Minibinder against RsbU from Cohnella: mutant notes

The target is the sigma-B regulation protein RsbU from Cohnella, a phosphoserine phosphatase; the sequence used here may be only one domain of it. In related bacteria, RsbU helps switch on the general stress response.

Target sequence: MSAPVTNDGYGGVSTVGRLLLMQDDLIQEADEAFCRLFGFTPHALTGIRFESILTRASQILYQLHFSPSLRLNGKVEEGRFTLKSGRAETVKIVVAAIAIQEGNEACYELLICQDR

The site is mostly helical. Target residues Arg56 to Asn73 supply a largely greasy surface, with Ile60, Leu61, Leu64, Pro68 and Leu72 prominent, and His65 and Arg71 adding polar character. A neighbouring strand brings in Arg80, so one edge of the site is positively charged.

The binder is a 93-residue helical minibinder.

Starting design: PIYSPEELEIADLGTRVAFGVDAKESARRLAPYYKRLKENPKFRSRVLGALVEEVAKRMDDDDKKEYLRVIGKAPDAEEIFLYWIGSVIEAAQ

Structure prediction before any mutation:
């Protein structure tokens, strides 16, 4: 579960990163917490597909279930994947996602933390 | 379960798409089946079962367990499957 995905009231140290995806799964934004937590620079992520930073097995789980479930239902409360970090390490993550509206375009907000 | 040659062909095409093996061509070959998958729940359910078996065979044990766990908890797995099939066919056009 990604229930502890908000850091409201806990100060400035976040254990939850945020990505904003376009409908084609291209990363539009990655917040500072995501980049810090997983070793990316912000410019390295913009414009690439989210699944490209997952291991191959995680890409398949994402493609076959998580992504279509999100598109169909507007939200997914929990997906477990293995991320290829910007430090060339594999990191297990928990992802929650919700469809949101940015202007006239539907986007997907992903909240991501390390799965300990 | 015993699957028909047609059900196995669709599962093989879907597996190729998922693993990126001739994915665009495999997705194009799925297109003639889409209407039937959409309109025939029994056919759809059988194809999904065949696909799950083929995909799971190509995963290591940890990934297989997670895949089967997710599918087993998804009451709308057939709707999700149809959505995925439609999207990969569209992308291949």
């Amino acid at each position: 579960m990604s229930a502890p995905v908000t850091n409201d009231g806990y100060g400035g140290v976040s254990t939850v990163g945020r990505l904003l995806l376009m409908q084609d799964d291209l990363i539009q934004e990655a917040d500072e917490a995501f980049c810090r937590l997983f070793g990316f620079t912000p410019h390295a992520l913009t414009g690439i597909r989210f699944e490209s930073i997952l291991t191959r097995a995680s890409q398949i789980l994402y493609q076959l279930h998580f992504s279509p479930s999100l598109r169909l239902n507007g939200k997914v409360e929990e997906g477990r994947f293995t991320l290829k970090s910007g430090r060339a390490e594999t990191v297990k993550i928990v992802v929650a996602a919700i469809a949101i509206q940015e202007g006239n375009e539907a986007c997907y907000e992903l909240l991501i933390c390390q799965d300990r | 379960p015993i699957y028909s040659p047609e059900e196995l062909e669709i599962a093989d095409l879907g597996t190729r798409v998922a693993f990126g093996v001739d994915a665009k061509e495999s997705a194009r070959r799925l297109a003639p089946y889409y209407k039937r998958l959409k309109e025939n729940p029994k056919f759809r359910s059988r194809v999904l079962g065949a696909l799950v078996e083929e995909v799971a065979k190509r995963m290591d044990d940890d990934d297989k367990k997670e895949y089967l766990r997710v599918i087993g908890k998804a009451p709308d797995a057939e709707e999700i499957f149809l959505y995925w099939i439609g999207s990969v066919i569209e992308a291949a056009q």

In the starting model, binder helix 1 meets target Arg56 and Ile60 through Ala18 and Phe19. Val55, Tyr67 and Trp84 gather around Leu64, Val70 and Ile80 lie against His65, and Tyr83 covers Pro68, Arg71 and Leu72. Both the structures and the effects on binding described here are computed, and none has been tested by experiment. Each mutant is compared with the baseline, the best design so far, and its changes are carried forward only if it ranks higher.

The first mutant is E66Y + D76N. On binder helix 4, Glu66 only grazes target Leu61 and Arg80; in a loop, Asp76 hydrogen-bonds to target Asn73. Predicted affinity is essentially unchanged, and the baseline stays as it is. Tyr66 now packs against Leu61 and Arg80, and its side chain hydrogen-bonds to the backbone of Arg80, while Asn76 keeps only a light touch on Asn73. A gain at one position may be offsetting a loss at the other, but the pair cannot show this.

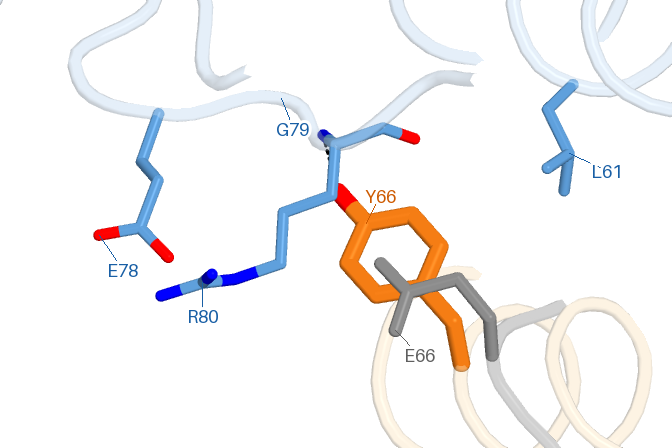
Close-up of E66Y with target residues Leu61, Glu78, Gly79 and Arg80; the old side chain is gray, the new one orange and the target blue. The close-ups each come from a single predicted structure, whose polar contacts are dashed; the text counts only contacts that most of the models share.

Next comes V55I + V70I. Val55, on helix 3, packs against target Leu64, and Val70, on helix 4, against His65. This mutant ranks lower, so neither change is kept. Both isoleucines hold the same contacts as the valines, but the binder's Tyr67 loses its packing on Leu64. The slightly larger side chains may disturb a fit that is already close, though which one matters is unresolved.

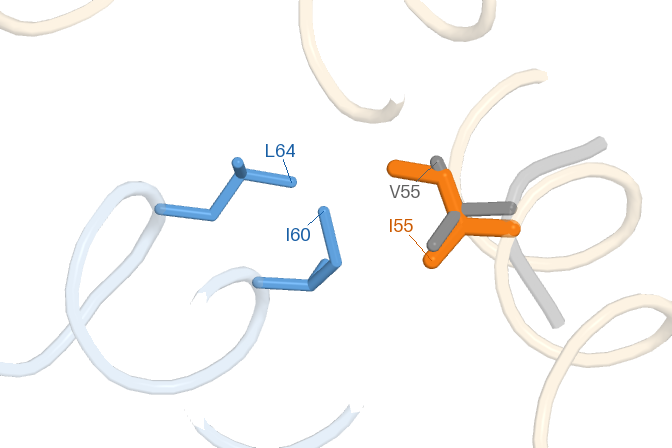
Close-up of V55I with target residues Ile60 and Leu64.

A18F + Y83A changes both ends of the interface. Ala18 makes a backbone hydrogen bond to target Arg56 and packs on Leu64; Tyr83, on helix 5, covers Pro68, Arg71 and Leu72. The predicted loss is large, and the baseline is retained. The model places neither new side chain with confidence. Alanine is too small to replace the surface of a tyrosine, which may be part of the problem, but the effect of Phe18 cannot be separated from it.

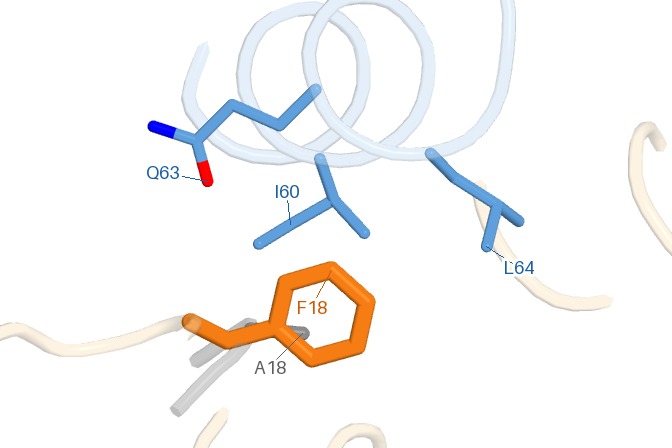
Close-up of A18F with target residues Ile60, Gln63 and Leu64.

D76N is then tried alone, replacing the aspartate that hydrogen-bonds to target Asn73. It ranks level with the baseline, which does not change. Asn76 only brushes Leu72 and Asn73, and the binder's Tyr83 loses its packing on Leu72. Since the hydrogen bond disappears at no visible cost, it probably contributes little to the prediction.

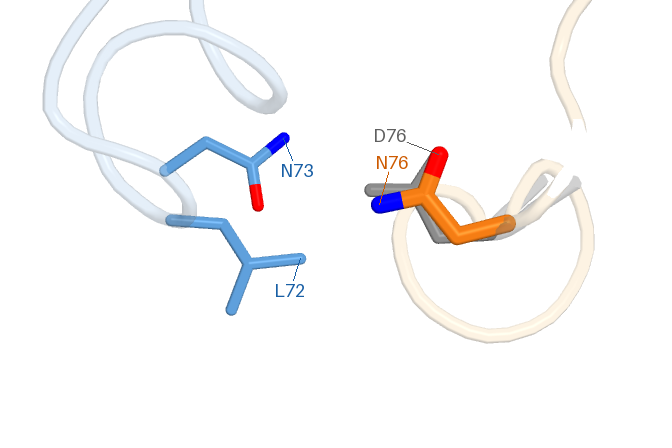
Close-up of D76N with target residues Leu72 and Asn73.

W84M changes a helix 5 residue whose broad aromatic side chain packs on target Leu64 and Pro68. Predicted affinity decreases sharply, and Trp84 stays. Met84 still reaches both residues, but Tyr67 loses contact with Leu64. Methionine is smaller and not aromatic, so it likely covers less of this greasy patch even though it touches the same residues.

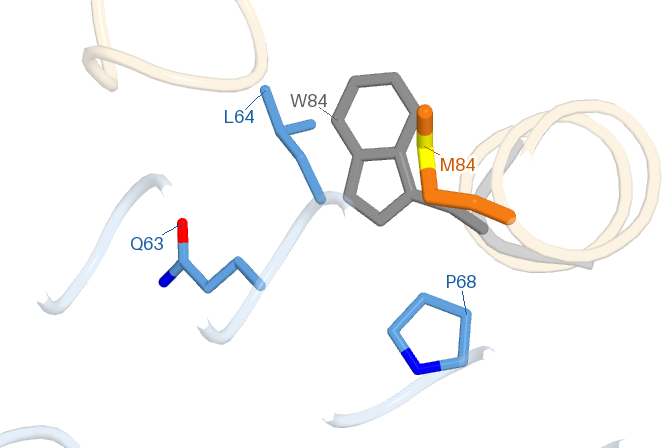
Close-up of W84M with target residues Gln63, Leu64 and Pro68.

In D62E, the residue changed is a helix 4 aspartate with no steady contact to the target. The mutant ranks higher, and Glu62 becomes part of the baseline. The new side chain forms a salt bridge with target Lys92. Glutamate carries the same charge as aspartate on a longer side chain, and that extra reach is the likely reason for the gain.

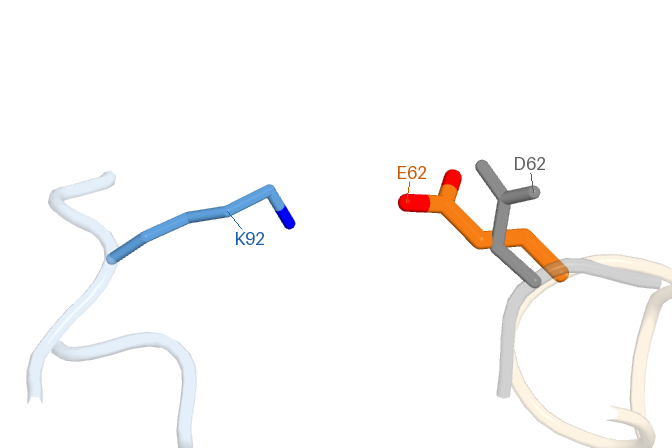
Close-up of D62E with target residue Lys92.

V70R puts a long, charged side chain where Val70 packs against target Leu61 and His65. The result is a large predicted loss, and valine remains. Arg70 makes only glancing contact with His65, Phe66, Gly79 and Arg80, although the binder's Met59 picks up packing on Leu61. The likely trouble is a positive charge that gives up greasy contact and sits near another positive charge, Arg80.

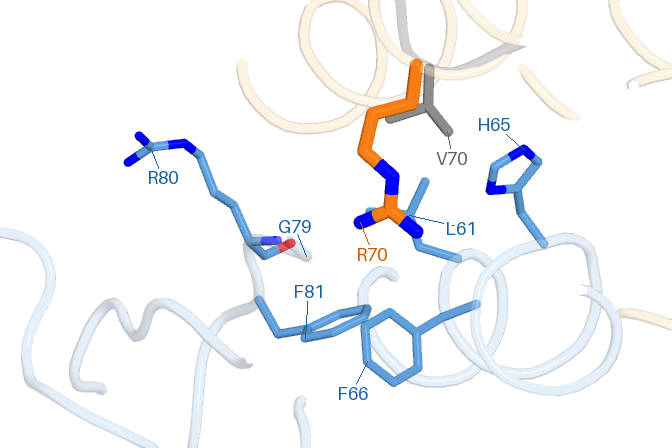
Close-up of V70R with target residues Leu61, His65, Phe66, Gly79, Arg80 and Phe81.

With Y83S, the tyrosine packed over target Pro68, Arg71 and Leu72 gives way to a small polar residue. Predicted affinity decreases, and the baseline keeps Tyr83. The serine side chain hydrogen-bonds to the backbone of Pro68, but the packing on all three residues is gone. One hydrogen bond does not seem to make up for the lost aromatic surface.

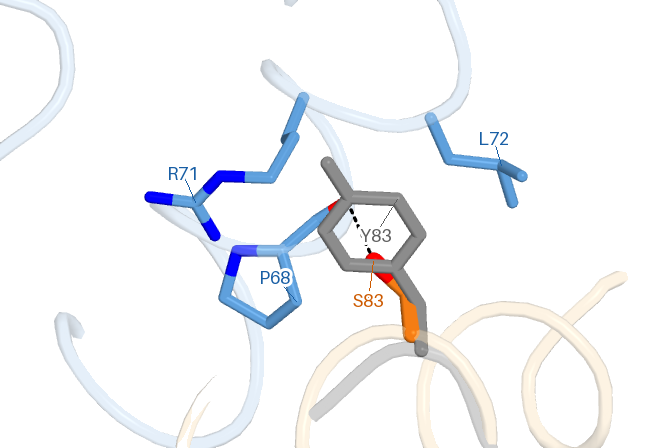
Close-up of Y83S with target residues Pro68, Arg71 and Leu72.

V55I + D76E returns to two positions already seen. Val55 packs on target Leu64, and Asp76 hydrogen-bonds to Asn73. The mutant ranks much lower, and both original residues stay. Glu76 keeps the hydrogen bond, while Ile55 touches Ile60 and Leu64 only lightly and Tyr67 again loses Leu64. The weaker packing around Leu64 may account for some of the loss, but the two changes are not separated.

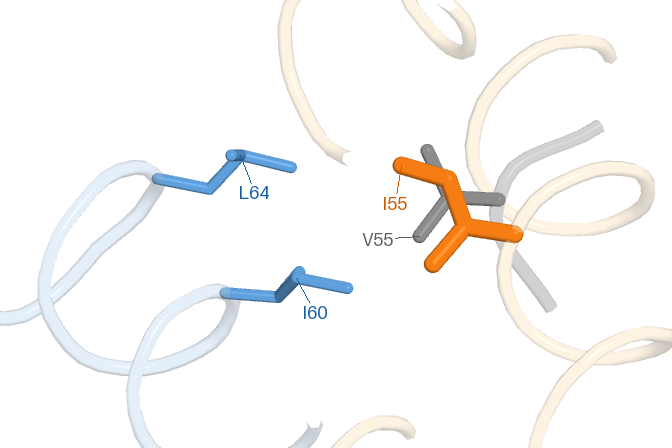
Close-up of V55I with target residues Ile60 and Leu64.

I71N affects a helix 4 residue that makes only light contact with target His65. There is a predicted loss, so Ile71 is kept. Asn71 touches His65 just as lightly. Elsewhere, Val70 loses Leu61, while Met59 gains packing on Leu61 and Glu66 on Arg80. These mixed shifts do not clearly explain the drop.

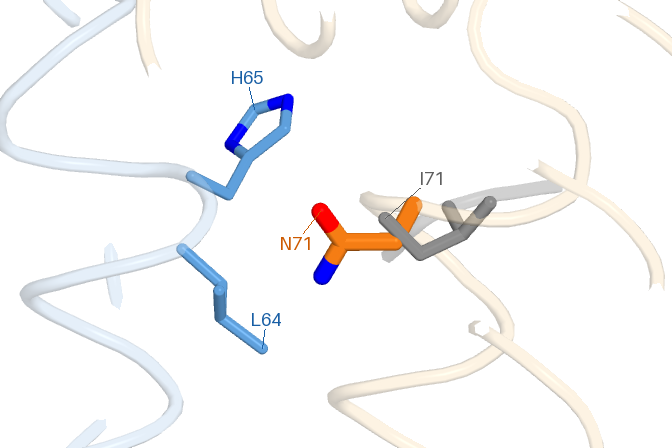
Close-up of I71N with target residues Leu64 and His65.

A74T concerns a loop alanine that barely reaches target His65. Predicted affinity increases, and Thr74 joins Glu62 in the baseline. The threonine both packs on His65 and hydrogen-bonds to it, and Glu66 now packs on Arg80. A somewhat larger side chain with a hydroxyl group can offer the histidine both kinds of contact, which probably underlies the gain.

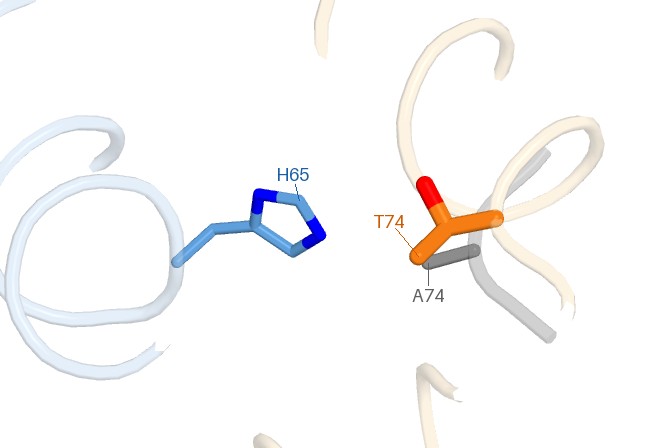
Close-up of A74T with target residue His65.

F19L + I80D combines a change on helix 1 with one on helix 5. Phe19 makes a backbone hydrogen bond to target Arg56 and packs on Ile60; Ile80 packs on His65, Pro68 and Ser69. The mutant ranks far lower, and the baseline stands. Leu19 packs on Arg56 and Ile60 without the hydrogen bond, and Asp80 stays against the same three residues as Ile80. Around them, Val55 trades Leu64 for Ile60, Met59 gains Ala57, Asp76 loses its bond to Asn73, and Trp84 loses Pro68. A negative charge in a largely greasy patch is a plausible cause, but the share due to Leu19 is unknown.

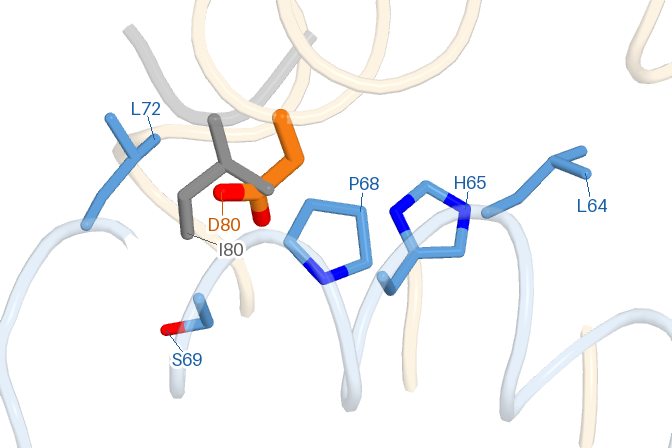
Close-up of I80D with target residues Leu64, His65, Pro68, Ser69 and Leu72.

E66Y + V70L brings Tyr66 back with a new partner. In the current baseline, Glu66 packs on target Arg80 and Val70 on His65. This pair ranks higher, and both changes are carried forward. Tyr66 packs on Leu61 and Arg80 and its side chain hydrogen-bonds to the backbone of Arg80; Leu70 stays against His65. The binder's Arg69 also no longer sits close to the like-charged Arg80. The added contacts all belong to Tyr66, but the pair alone cannot say how much Leu70 contributes.

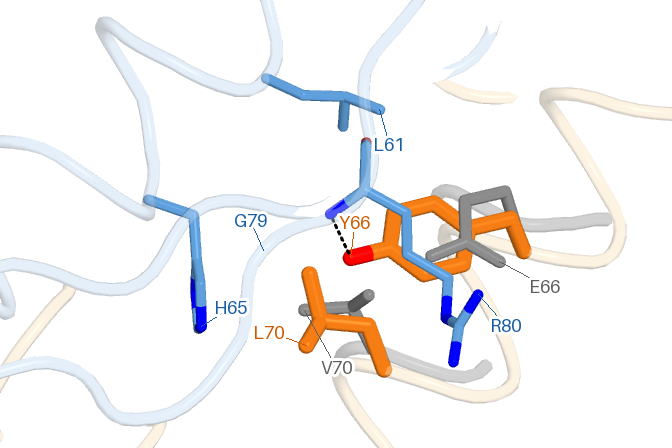
Close-up of E66Y and V70L with target residues Leu61, His65, Gly79 and Arg80.

F19Y adds a hydroxyl group to the phenylalanine that packs on target Ile60 and makes a backbone hydrogen bond to Arg56. Predicted affinity holds steady, and Phe19 remains. Tyr19 makes the same contacts, so the aromatic ring appears to do the work and the hydroxyl adds nothing visible.

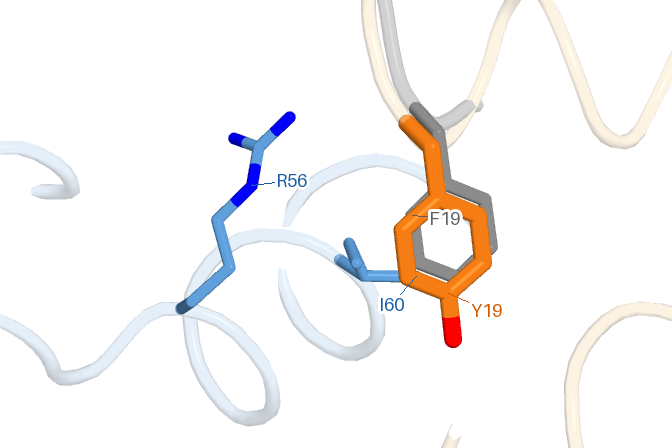
Close-up of F19Y with target residues Arg56 and Ile60.

Y66E reverses one half of the earlier pair while leaving Leu70 in place. Tyr66 packs on target Leu61 and Arg80 and hydrogen-bonds to the backbone of Arg80. The mutant ranks lower, and tyrosine is kept. Glu66 packs only on Arg80, and the binder's Arg69 is again close to that like charge, although Tyr67 regains Leu64. This isolates a predicted benefit of tyrosine over glutamate in the present baseline, probably from its wider contact.

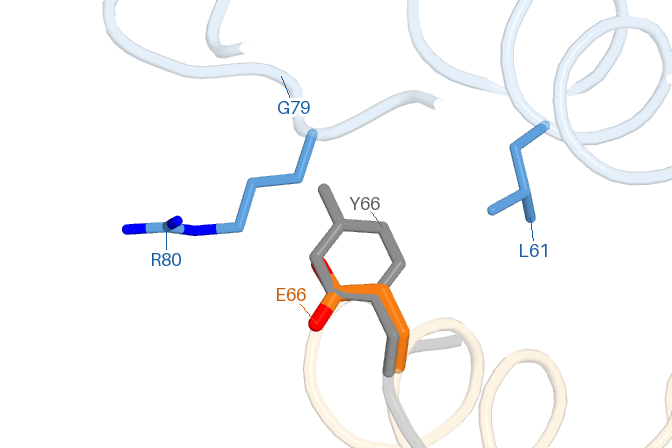
Close-up of Y66E with target residues Leu61, Gly79 and Arg80.

Y67P replaces a helix 4 tyrosine that packs on target Leu61. A large predicted loss follows, and Tyr67 stays. Pro67 has no steady contact, and the Glu62 salt bridge with Lys92, the packing of Asp63 on Ala57 and that of Tyr66 on Leu61 all go. Met59 and Asp61 pick up contacts with Ala57, and Met59 also reaches Ile60. Proline fits poorly within a helix, so a local distortion may explain why so many neighbours shift.

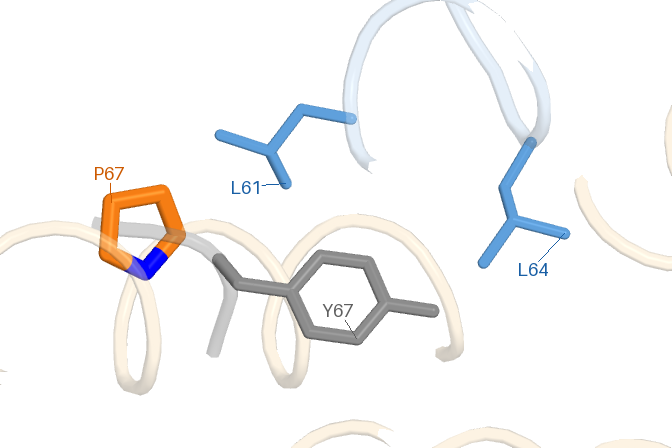
Close-up of Y67P with target residues Leu61 and Leu64.

L51Y enlarges a helix 3 residue that only skims target Leu64. Predicted affinity falls steeply, and the baseline keeps Leu51. Tyr51 does pack on Leu64, but Asp63 loses Ala57. The extra bulk may be hard to accommodate here, though the contacts alone do not account for so large a drop.

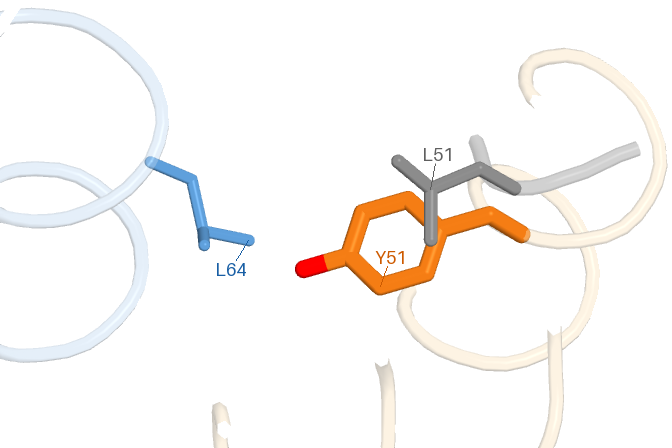
Close-up of L51Y with target residue Leu64.

Y66N tests a small polar side chain in place of the tyrosine that packs on target Leu61 and Arg80 and bonds to the Arg80 backbone. It ranks lower, leaving Tyr66 in the baseline. Asn66 makes no steady contact with the target. It is probably too small to replace the tyrosine's packing.

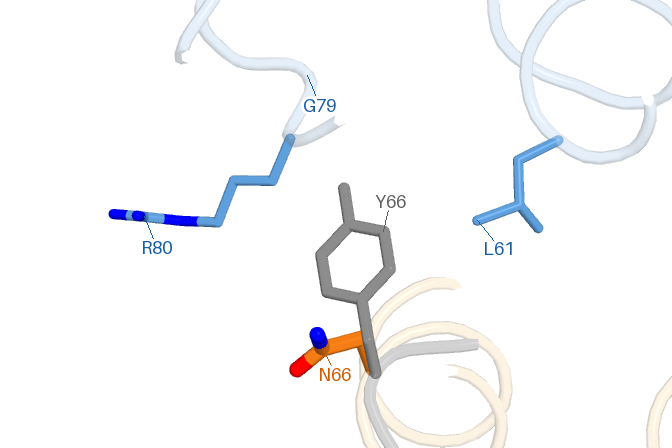
Close-up of Y66N with target residues Leu61, Gly79 and Arg80.

D76Y puts a bulky aromatic residue in the loop where Asp76 hydrogen-bonds to target Asn73. The outcome is a predicted loss, and aspartate remains. Tyr76 finds no steady contact, even though Met59 gains Ile60 and Thr74 gains a hydrogen bond to His65. Asparagine also gave up the Asn73 bond without a penalty in the starting design, so the size of tyrosine may matter more than the missing bond.

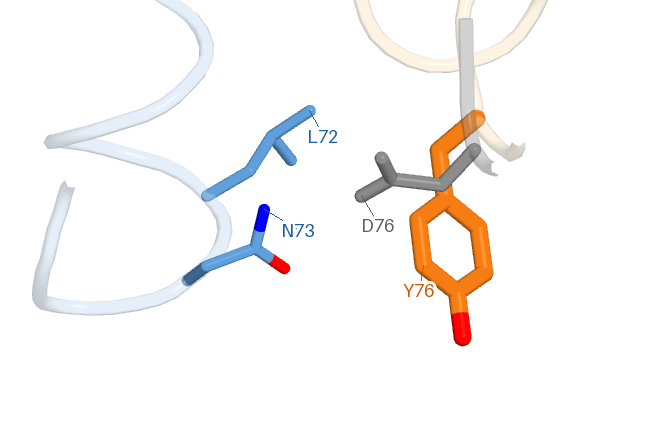
Close-up of D76Y with target residues Leu72 and Asn73.

The best design is therefore the baseline carrying D62E, A74T, E66Y and V70L. It ranks far higher than the starting design, and its interface is modelled with confidence.

Final design: PIYSPEELEIADLGTRVAFGVDAKESARRLAPYYKRLKENPKFRSRVLGALVEEVAKRMDDEDKKYYLRLIGKTPDAEEIFLYWIGSVIEAAQ

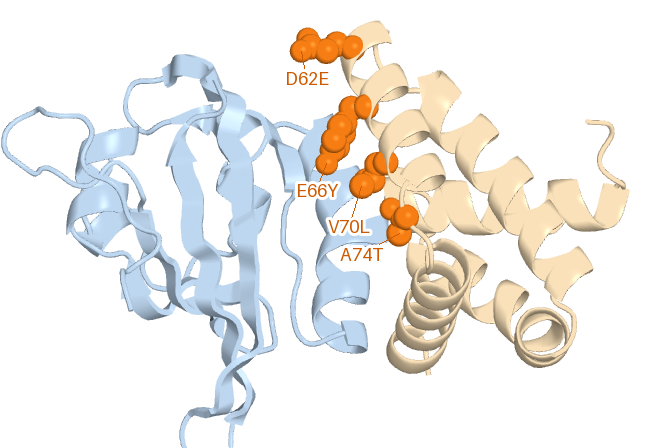
The whole final complex, with the target in pale blue, the binder in pale orange and the side chains that differ from the starting design as orange spheres.

What the predictions favor against this target is a greasy, aromatic core with a few well-placed polar contacts at its edges. Trp84 should stay a large aromatic over Leu64 and Pro68, since methionine costs a great deal. Tyr83 does similar work over Pro68, Arg71 and Leu72, and serine falls short there. Position 19 accepts phenylalanine or tyrosine equally well against Ile60. Position 67 favors tyrosine and should not be proline.

Near His65, position 70 calls for an uncharged, greasy side chain. Arginine is strongly disfavored; leucine is in the best design, but its own contribution is never isolated. Position 80 holds isoleucine, and the case against aspartate there comes only from a double mutant. Position 55 is best left as valine, because isoleucine appears in two losing pairs, though never alone. Leu51 and Ile71 are also worth keeping, despite their light contact with the target.

At the edges, position 62 needs a glutamate long enough to reach Lys92, and position 74 benefits from a threonine beside His65. Position 66 favors tyrosine, which can pack on Leu61 and Arg80 and also bond to the Arg80 backbone; glutamate and asparagine both rank lower in the later baseline. At position 76, aspartate and asparagine come out about level in the starting design, while tyrosine is worse in the later one. The main things to avoid are positive charge near Arg80, small polar replacements for the large aromatics, and added bulk where the helices already fit closely.